Researcher: What surface does this nanobody cover on its target, a sporulation related domain-containing protein from Psychroflexus?

Target: MKFKLLTIVLIGFNFCFSQHKIEGEKLKLTEDLLNLKAELVKSYQLKSTYRIQLFSGSLDAAQVTENNYMDSELDYKGFIHYEAPNYKFWVGNFKTRLEADRAYLEIREFFPNALVFRPGR

Starting nanobody: QVQLQESGGGLVQAGGSLRLSCAASGHTRSLKGMGWFRQAPGKEREFVGAISLKDGSTSYADSVKDRFTISRDNAKNTVYLEMNNLKPEDTAVYYCAAGPLNNNVKLLEELIQYWGQGTQVTVSS

Predicted complex (target, then binder):
């Protein structure tokens, strides 16, 4: 009984110091991960693209959206993309958010529910 | 932004007539189609009819065909629903709607860009 209680207290004391050390290392690791995430996000943004979604839902409605888009004389390439359970109509392939936002201002005059996003995951 | 404002709803006896109006204001140049949906108490909203703002072609739900007529003002910012030979089953809130049309001149609820506030039509027996 006393030996088990002493072991529990020693384990608890070491756990407390280990948790303090782990919290310090966790804080540094968290800072390192945030810096790495920031660097990865910068690199991904230089290599990845923004698109504009005009619709998400049924195939029939996505096809109507596509036909209306083709009639709009907008110059951005569009296509239907399936992500279960929805069919989506996407336009454009923009390297920067600024380019996407400029296109969005043009597109929203005809498609007020348009949404700028980054495909992923 | 486009705003749709309905008017003309009310109480009418069976066999009677009503004319609903829907005035569009704002950036209306981008509109492709306008029309009407209705929702009876306890039922899902259903398509009533639509008109193409490009060529004036129309379509109607089977339940209102030959009794209802959709027309457009020459100024092209107002759409009308002329309802004749009204029946108690026509009792509903009528919504003006605007959005793209399919090849059958039908508005799809998923694609409605703008809705009116709704106007009550009550047909008494």
């Amino acid at each position: 009984m006393k030996f088990k209680l002493l072991t529990i207290v020693l384990i608890g004391f070491n756990f407390c110091f280990s948790q303090h050390k782990i919290e310090g290392e966790k804080l540094k690791l968290t800072e390192d991960l945030l810096n790495l995430k920031a660097e990865l996000v910068k690199s991904y943004q230089l290599k990845s693209t923004y698109r504009i979604q005009l619709f998400s839902g049924s195939l029939d409605a996505a096809q109507v959206t596509e036909n209306n888009y083709m009639d709009s004389e907008l110059d951005y390439k569009g296509f239907i993309h399936y992500e279960a359970p929805n069919y989506k109509f996407w336009v454009g392939n923009f390297k920067t958010r600024l380019e996407a936002d400029r296109a969005y201002l043009e597109i929203r005059e005809f498609f007020p529910n348009a949404l700028v996003f980054r495909p992923g995951r | 932004q486009v705003q749709l404002q309905e008017s003309g709803g009310g109480l009418v006896q069976a066999g009677g007539s009503l004319r609903l109006s829907c005035a569009a204001s704002g950036h209306t140049r981008s509109l492709k189609g306008m029309g009407w949906f209705r929702q009876a108490p306890g039922k899902e909203r259903e398509f009533v009819g639509a008109i193409s703002l490009k060529d004036g072609s129309t379509s109607y739900a089977d339940s209102v065909k030959d009794r209802f007529t959709i027309s457009r003002d020459n100024a092209k910012n107002t759409v009308y629903l002329e309802m004749n030979n009204l029946k108690p089953e026509d009792t509903a809130v009528y919504y003006c709607a605007a959005g793209p049309l399919n090849n059958n001149v039908k508005l799809l609820e998923e694609l409605i860009q703008y809705w009116g506030q709704g106007t009550q039509v009550t047909v008494s027996s």

Modeller: It covers a helix face bearing the target's A61, V64 and N68, the strand residue F55, the loop residue S58, and a helix end and loop from E109 to P112. CDR3 supplies most of the contact, with help from CDR1. Numbering is sequential along each chain, rather than by an antibody scheme. All structures and binding outcomes here are computed predictions, not measurements.

Researcher: Does Q113D, in CDR3, leave the target bound more firmly than the starting design does?

Modeller: No, less firmly, by prediction. The binder's Q113 hydrogen-bonds to the backbone of the target's F110 and rests against its P112. Aspartate, shorter and normally unable to donate a hydrogen bond, keeps only the proline contact. Losing that bond with nothing in exchange probably explains the drop.

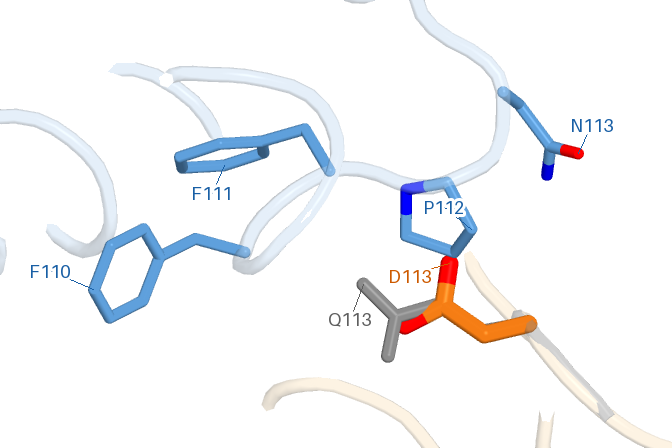
Q113D beside the target's F110, F111 and P112, with the old side chain gray, the new one orange and target residues blue. Each close-up shows one of several predicted models, with close polar atoms joined by dashes; only those that persist from model to model count as bonds in the text.

Researcher: S30K+Y114L would impair recognition of the target. True?

Modeller: True, predicted recognition is impaired. In CDR1, S30 hydrogen-bonds to the backbone of the target's E109, whereas lysine only leans on E109 and F110. Leucine at 114 still meets the target's P112. Some new contacts form, but the binder's Q113 also loses its hydrogen bond. Neither swap can be blamed alone.

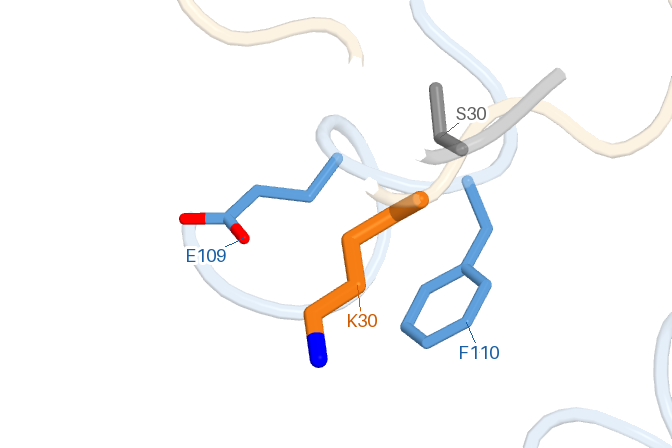
S30K beside the target's E109 and F110.

Researcher: Does L101S+L108M+E110Y+I112P make this a weaker binder?

Modeller: Yes, a far weaker one in the predictions, with no reliable placement on the target. Tyrosine replaces the binder's E110, which hydrogen-bonds to the side chain and backbone of the target's S58, and proline constrains the CDR3 backbone. Either could be costly, but the swaps can't be separated.

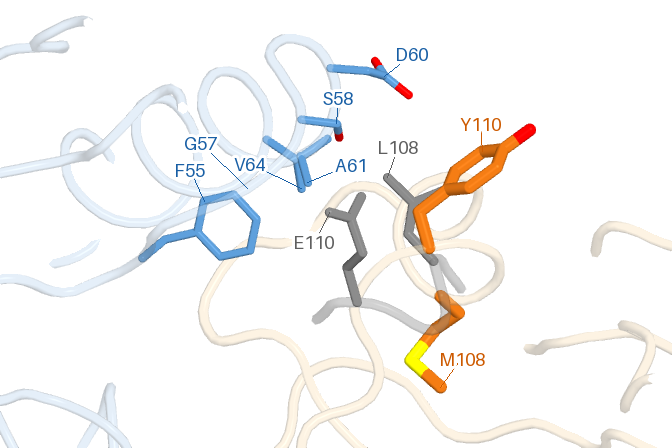
E110Y and L108M laid onto the earlier pose, near the target's F55, S58 and A61.

Researcher: How would L108I+I112T change engagement with the target?

Modeller: It greatly weakens predicted engagement, and the binder's position becomes uncertain. Its L108 ordinarily lies against the target's A61, while its I112 only grazes the surface. Those modest contacts don't explain so large a loss.

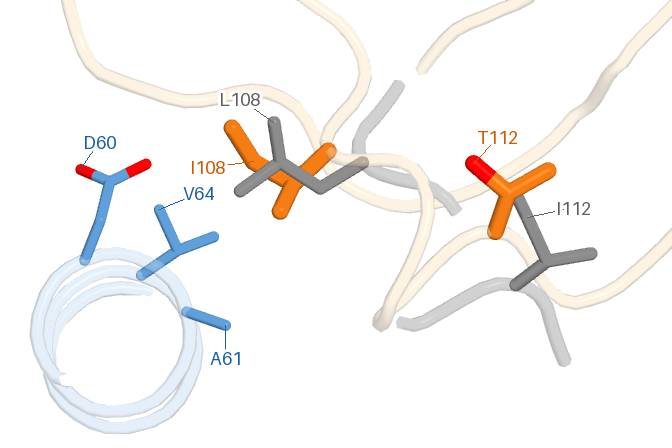
L108I and I112T, with the target's D60, A61 and V64.

Researcher: Is the target held more firmly with L111F?

Modeller: No, much less firmly, as modelled, and no dependable arrangement emerges. The binder's L111 nestles among the target's F55, A61 and V64. Phenylalanine is just as suited to nonpolar surroundings, so I infer that the ring is too bulky for this spot.

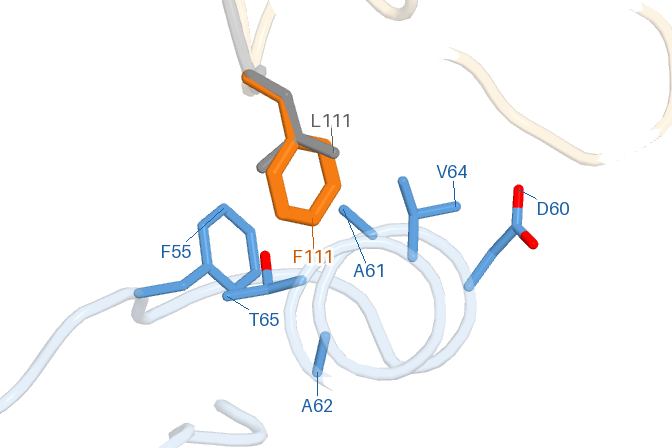
L111F laid onto the earlier pose, among the target's F55, A61 and V64.

Researcher: Would it be true to say that S30A+P100S+N102P+L111N impairs recognition?

Modeller: Yes, predicted recognition is severely impaired, with no trustworthy docking. Alanine removes the hydrogen-bonding hydroxyl at 30, and asparagine puts a polar group at the nonpolar site of 111. CDR3 also loses P100, which sits against the target's V64 and N68, and gains a proline elsewhere. Any of these could contribute.

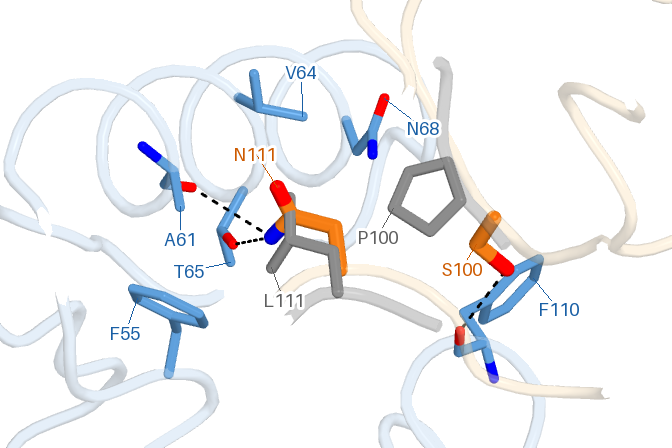
L111N and P100S, with the target's F55, A61, V64 and N68.

Researcher: I wonder whether S30N+N102S+L108R+E110W makes a weaker binder.

Modeller: Yes, it is predicted to be much weaker, and it sits differently. The binder's R108 forms a salt bridge with the target's D75, its W110 lies against Y69 and K77, and its S102 hydrogen-bonds to D71. The original links to the target's S58 and E109 from positions 110 and 30 are gone. The new contacts look plausible but apparently don't compensate.

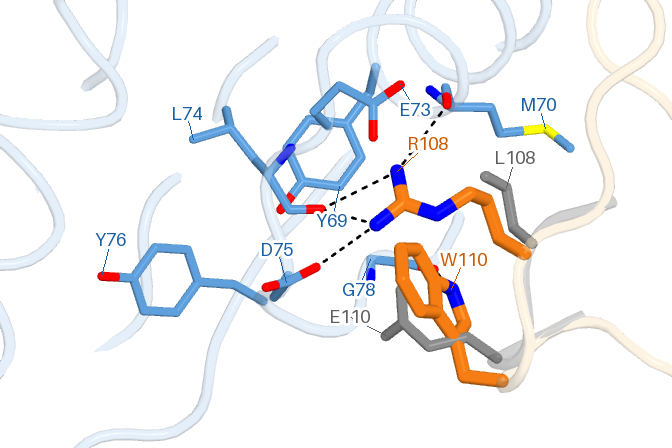
E110W and L108R, with the old binder laid onto the new pose, near the target's Y69, M70 and D75.

Researcher: What does N102S+Q113F do to engagement?

Modeller: It strengthens predicted engagement, so this mutant becomes the best design so far. Phenylalanine at 113 gives up glutamine's hydrogen bond but lies against the target's F111 as well as P112, good partners for an aromatic ring. Position 102 merely brushes the target's V64 either way. The binder's K32 and L101 also gain hydrogen bonds to the target's N68. I suspect the ring matters more, though neither swap is isolated.

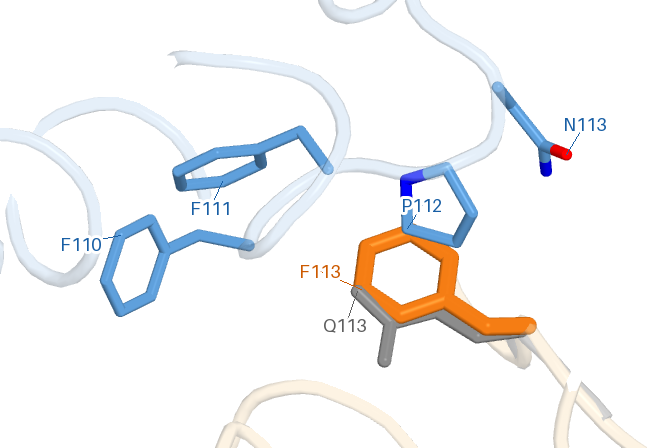
Q113F beside the target's F110, F111 and P112.

Researcher: Does adding K32F hold the target more firmly than the best design so far?

Modeller: Yes, more firmly, according to the prediction, and the swap is carried forward. In CDR1, K32 hydrogen-bonds to the backbone of the target's N68. Phenylalanine instead fits against N68, F110 and F111, while the binder's R29 gains contact with the target's E109. Covering that aromatic patch seems to be worth more than the lysine's bond.

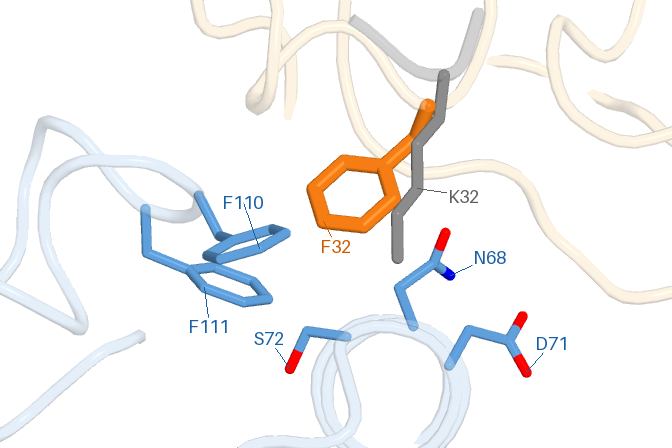
K32F among the target's N68, F110 and F111.

Researcher: N103K would impair recognition. True?

Modeller: Not true; predicted recognition stays about steady. The binder's N103 only skims the target's N67, and lysine finds no lasting partner. This edge position seems to contribute little, and N103 stays.

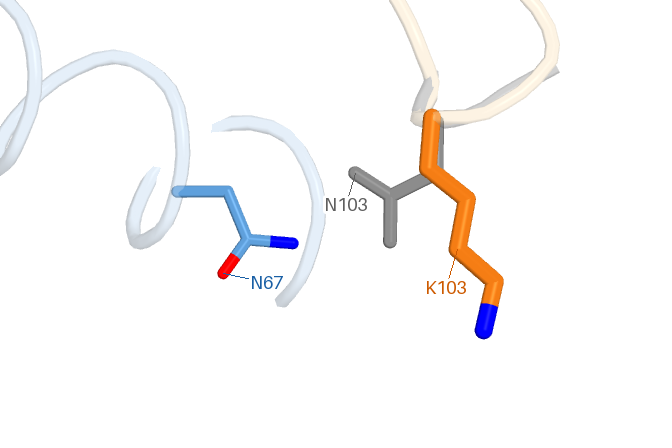
N103K near the target's N67.

Researcher: Is the S30R+E110S+L111V+F113L mutant a weaker binder?

Modeller: Yes, it is expected to be weaker. Serine at 110 lacks glutamate's reach and loses the hydrogen bonds to the target's S58. Valine at 111 no longer meets the target's V64, and arginine at 30 loses the backbone bond to its E109. Leucine at 113 keeps the same partners. The lost S58 bonds are a reasonable suspect, but an unproven one.

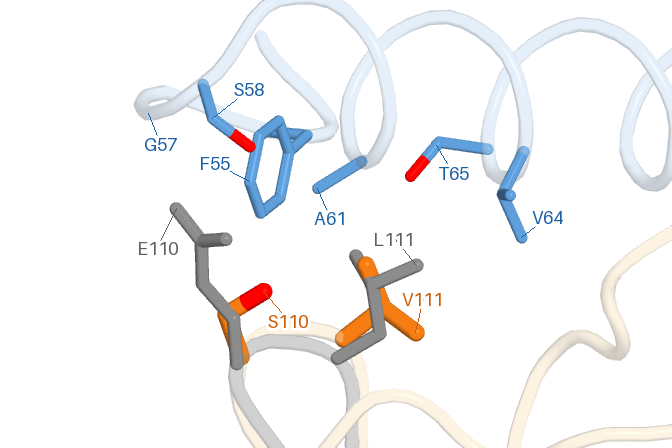
L111V and E110S, with the target's F55, S58, A61 and V64.

Researcher: How would R29S change engagement?

Modeller: It leaves predicted engagement about unchanged. The binder's R29 lies along the target's E109 and F110, and serine lets go of both, while neighbouring S30 rearranges its hold on E109. The arginine's contacts appear dispensable, though with no gain it remains.

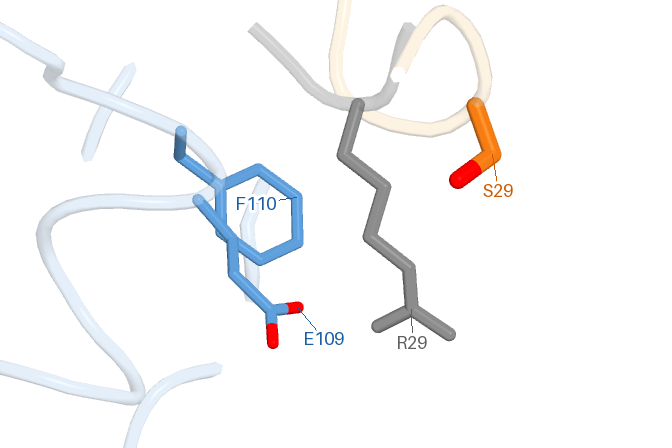
R29S beside the target's E109 and F110.

Researcher: Does L111E+F113W give a firmer hold on the target?

Modeller: No, the computed hold is far looser. Glutamate at 111 hydrogen-bonds to the target's T65, but loses V64 and brings a charge against F55 and A61. Tryptophan at 113 keeps the target's F111 and P112. Partly burying a charge may cost more than the new bonds repay, although the larger ring could share the blame.

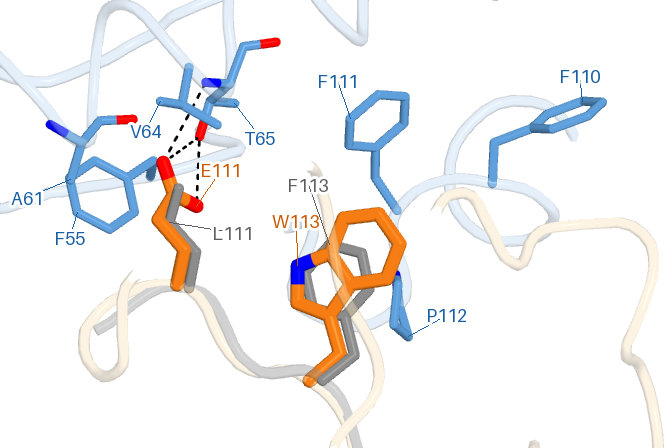
L111E and F113W, with the target's F55, A61, T65, F111 and P112.

Researcher: Suppose I say L101V+I112V impairs recognition. Is that true?

Modeller: No, modelled recognition stays much the same, and the pair is not kept. Position 101 hydrogen-bonds to the target's N68 through its backbone, which valine does equally well. The binder's position 112 has no consistent contact before or after.

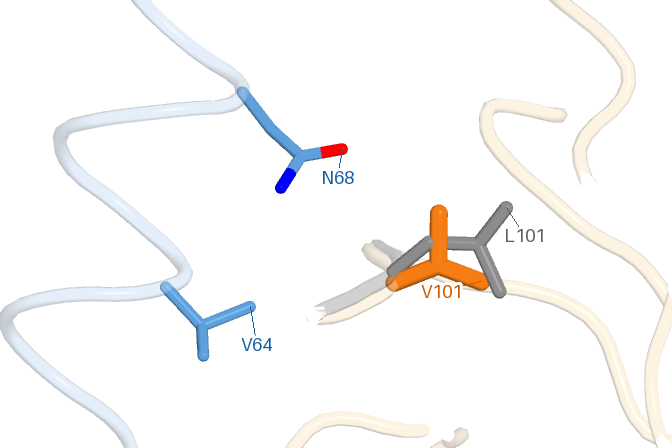
L101V near the target's V64 and N68.

Researcher: Could you tell me if S30Q+Y114F makes a weaker binder?

Modeller: Not weaker, just roughly equivalent in the predictions, so the best design so far stands. Glutamine at 30 loses the backbone hydrogen bond to the target's E109 but rests on E109 and F110. Phenylalanine at 114 meets the target's P112 as tyrosine does. Neither that bond nor the tyrosine's hydroxyl looks essential here.

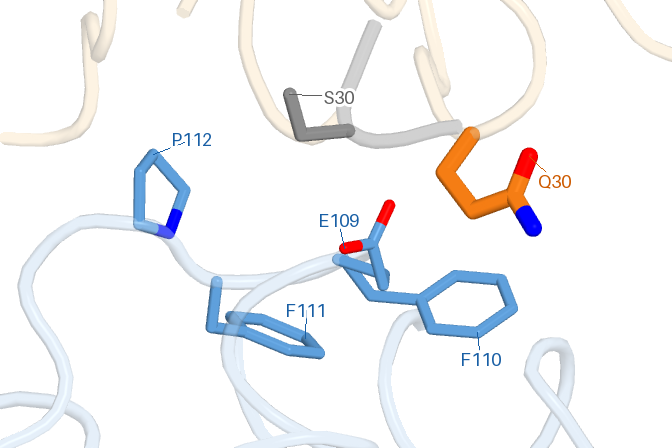
Q30 from the S30Q swap, beside the target's E109, F110 and P112.

Researcher: And how would S52N+L101V+L108Y+L111A change engagement?

Modeller: It strengthens predicted engagement, and the swaps are kept. Leucine at 108 touches only the target's A61, whereas tyrosine spreads across D60, A61 and V64. Alanine at 111 withdraws from A61 and V64 but still meets F55. Valine at 101 retains the backbone bond to the target's N68, and position 52, in CDR2, stays clear of the target. A salt bridge from the binder's K54 to the target's D71 is lost. The tyrosine may take over helix surface that the smaller alanine vacates, but no single swap can claim the credit.

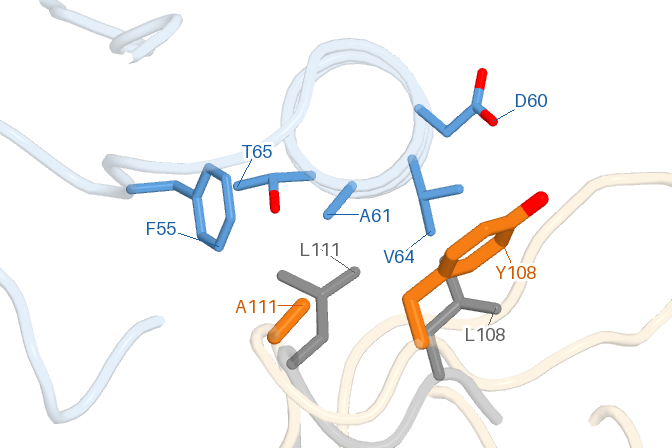
L111A and L108Y, with the target's F55, D60, A61 and V64.

Researcher: Which design is best overall?

Modeller: That last mutant, which carries K32F+S52N+L101V+N102S+L108Y+L111A+Q113F. It is predicted to bind far better than the start, and its modelled interface is confident.

Final nanobody: QVQLQESGGGLVQAGGSLRLSCAASGHTRSLFGMGWFRQAPGKEREFVGAINLKDGSTSYADSVKDRFTISRDNAKNTVYLEMNNLKPEDTAVYYCAAGPVSNNVKLYEEAIFYWGQGTQVTVSS

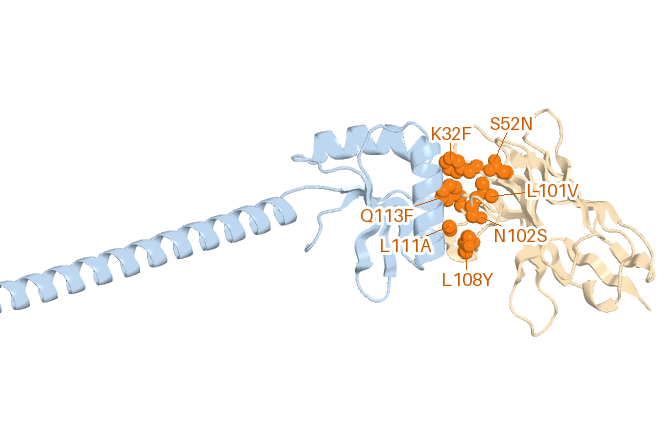
The whole final complex, with the target pale blue, the binder pale orange and side chains that differ from the start as orange spheres.

Researcher: So what does this target want from a binder?

Modeller: The predictions favor aromatic cover on its nonpolar patches. Phenylalanine at binder position 32, against the target's F110 and F111, has the most direct support. Phenylalanine at 113, against the target's F111 and P112, and tyrosine at 108, across its A61 and V64, both come with improvements but in company with other swaps.

They also favor keeping the binder's E110 bonded to the target's S58, and its P100 and the backbone of 101 against the target's N68. Position 111 suits a nonpolar side chain of modest size, either leucine or, alongside Y108, alanine. Positions 29 and 103 tolerate the swaps tried, as do 30 and 114 with glutamine and phenylalanine.

Avoid phenylalanine at 111 and aspartate at 113. Be wary of polar or charged groups at 111, replacements for E110 and new prolines in CDR3, which appear only in combinations predicted to bind worse.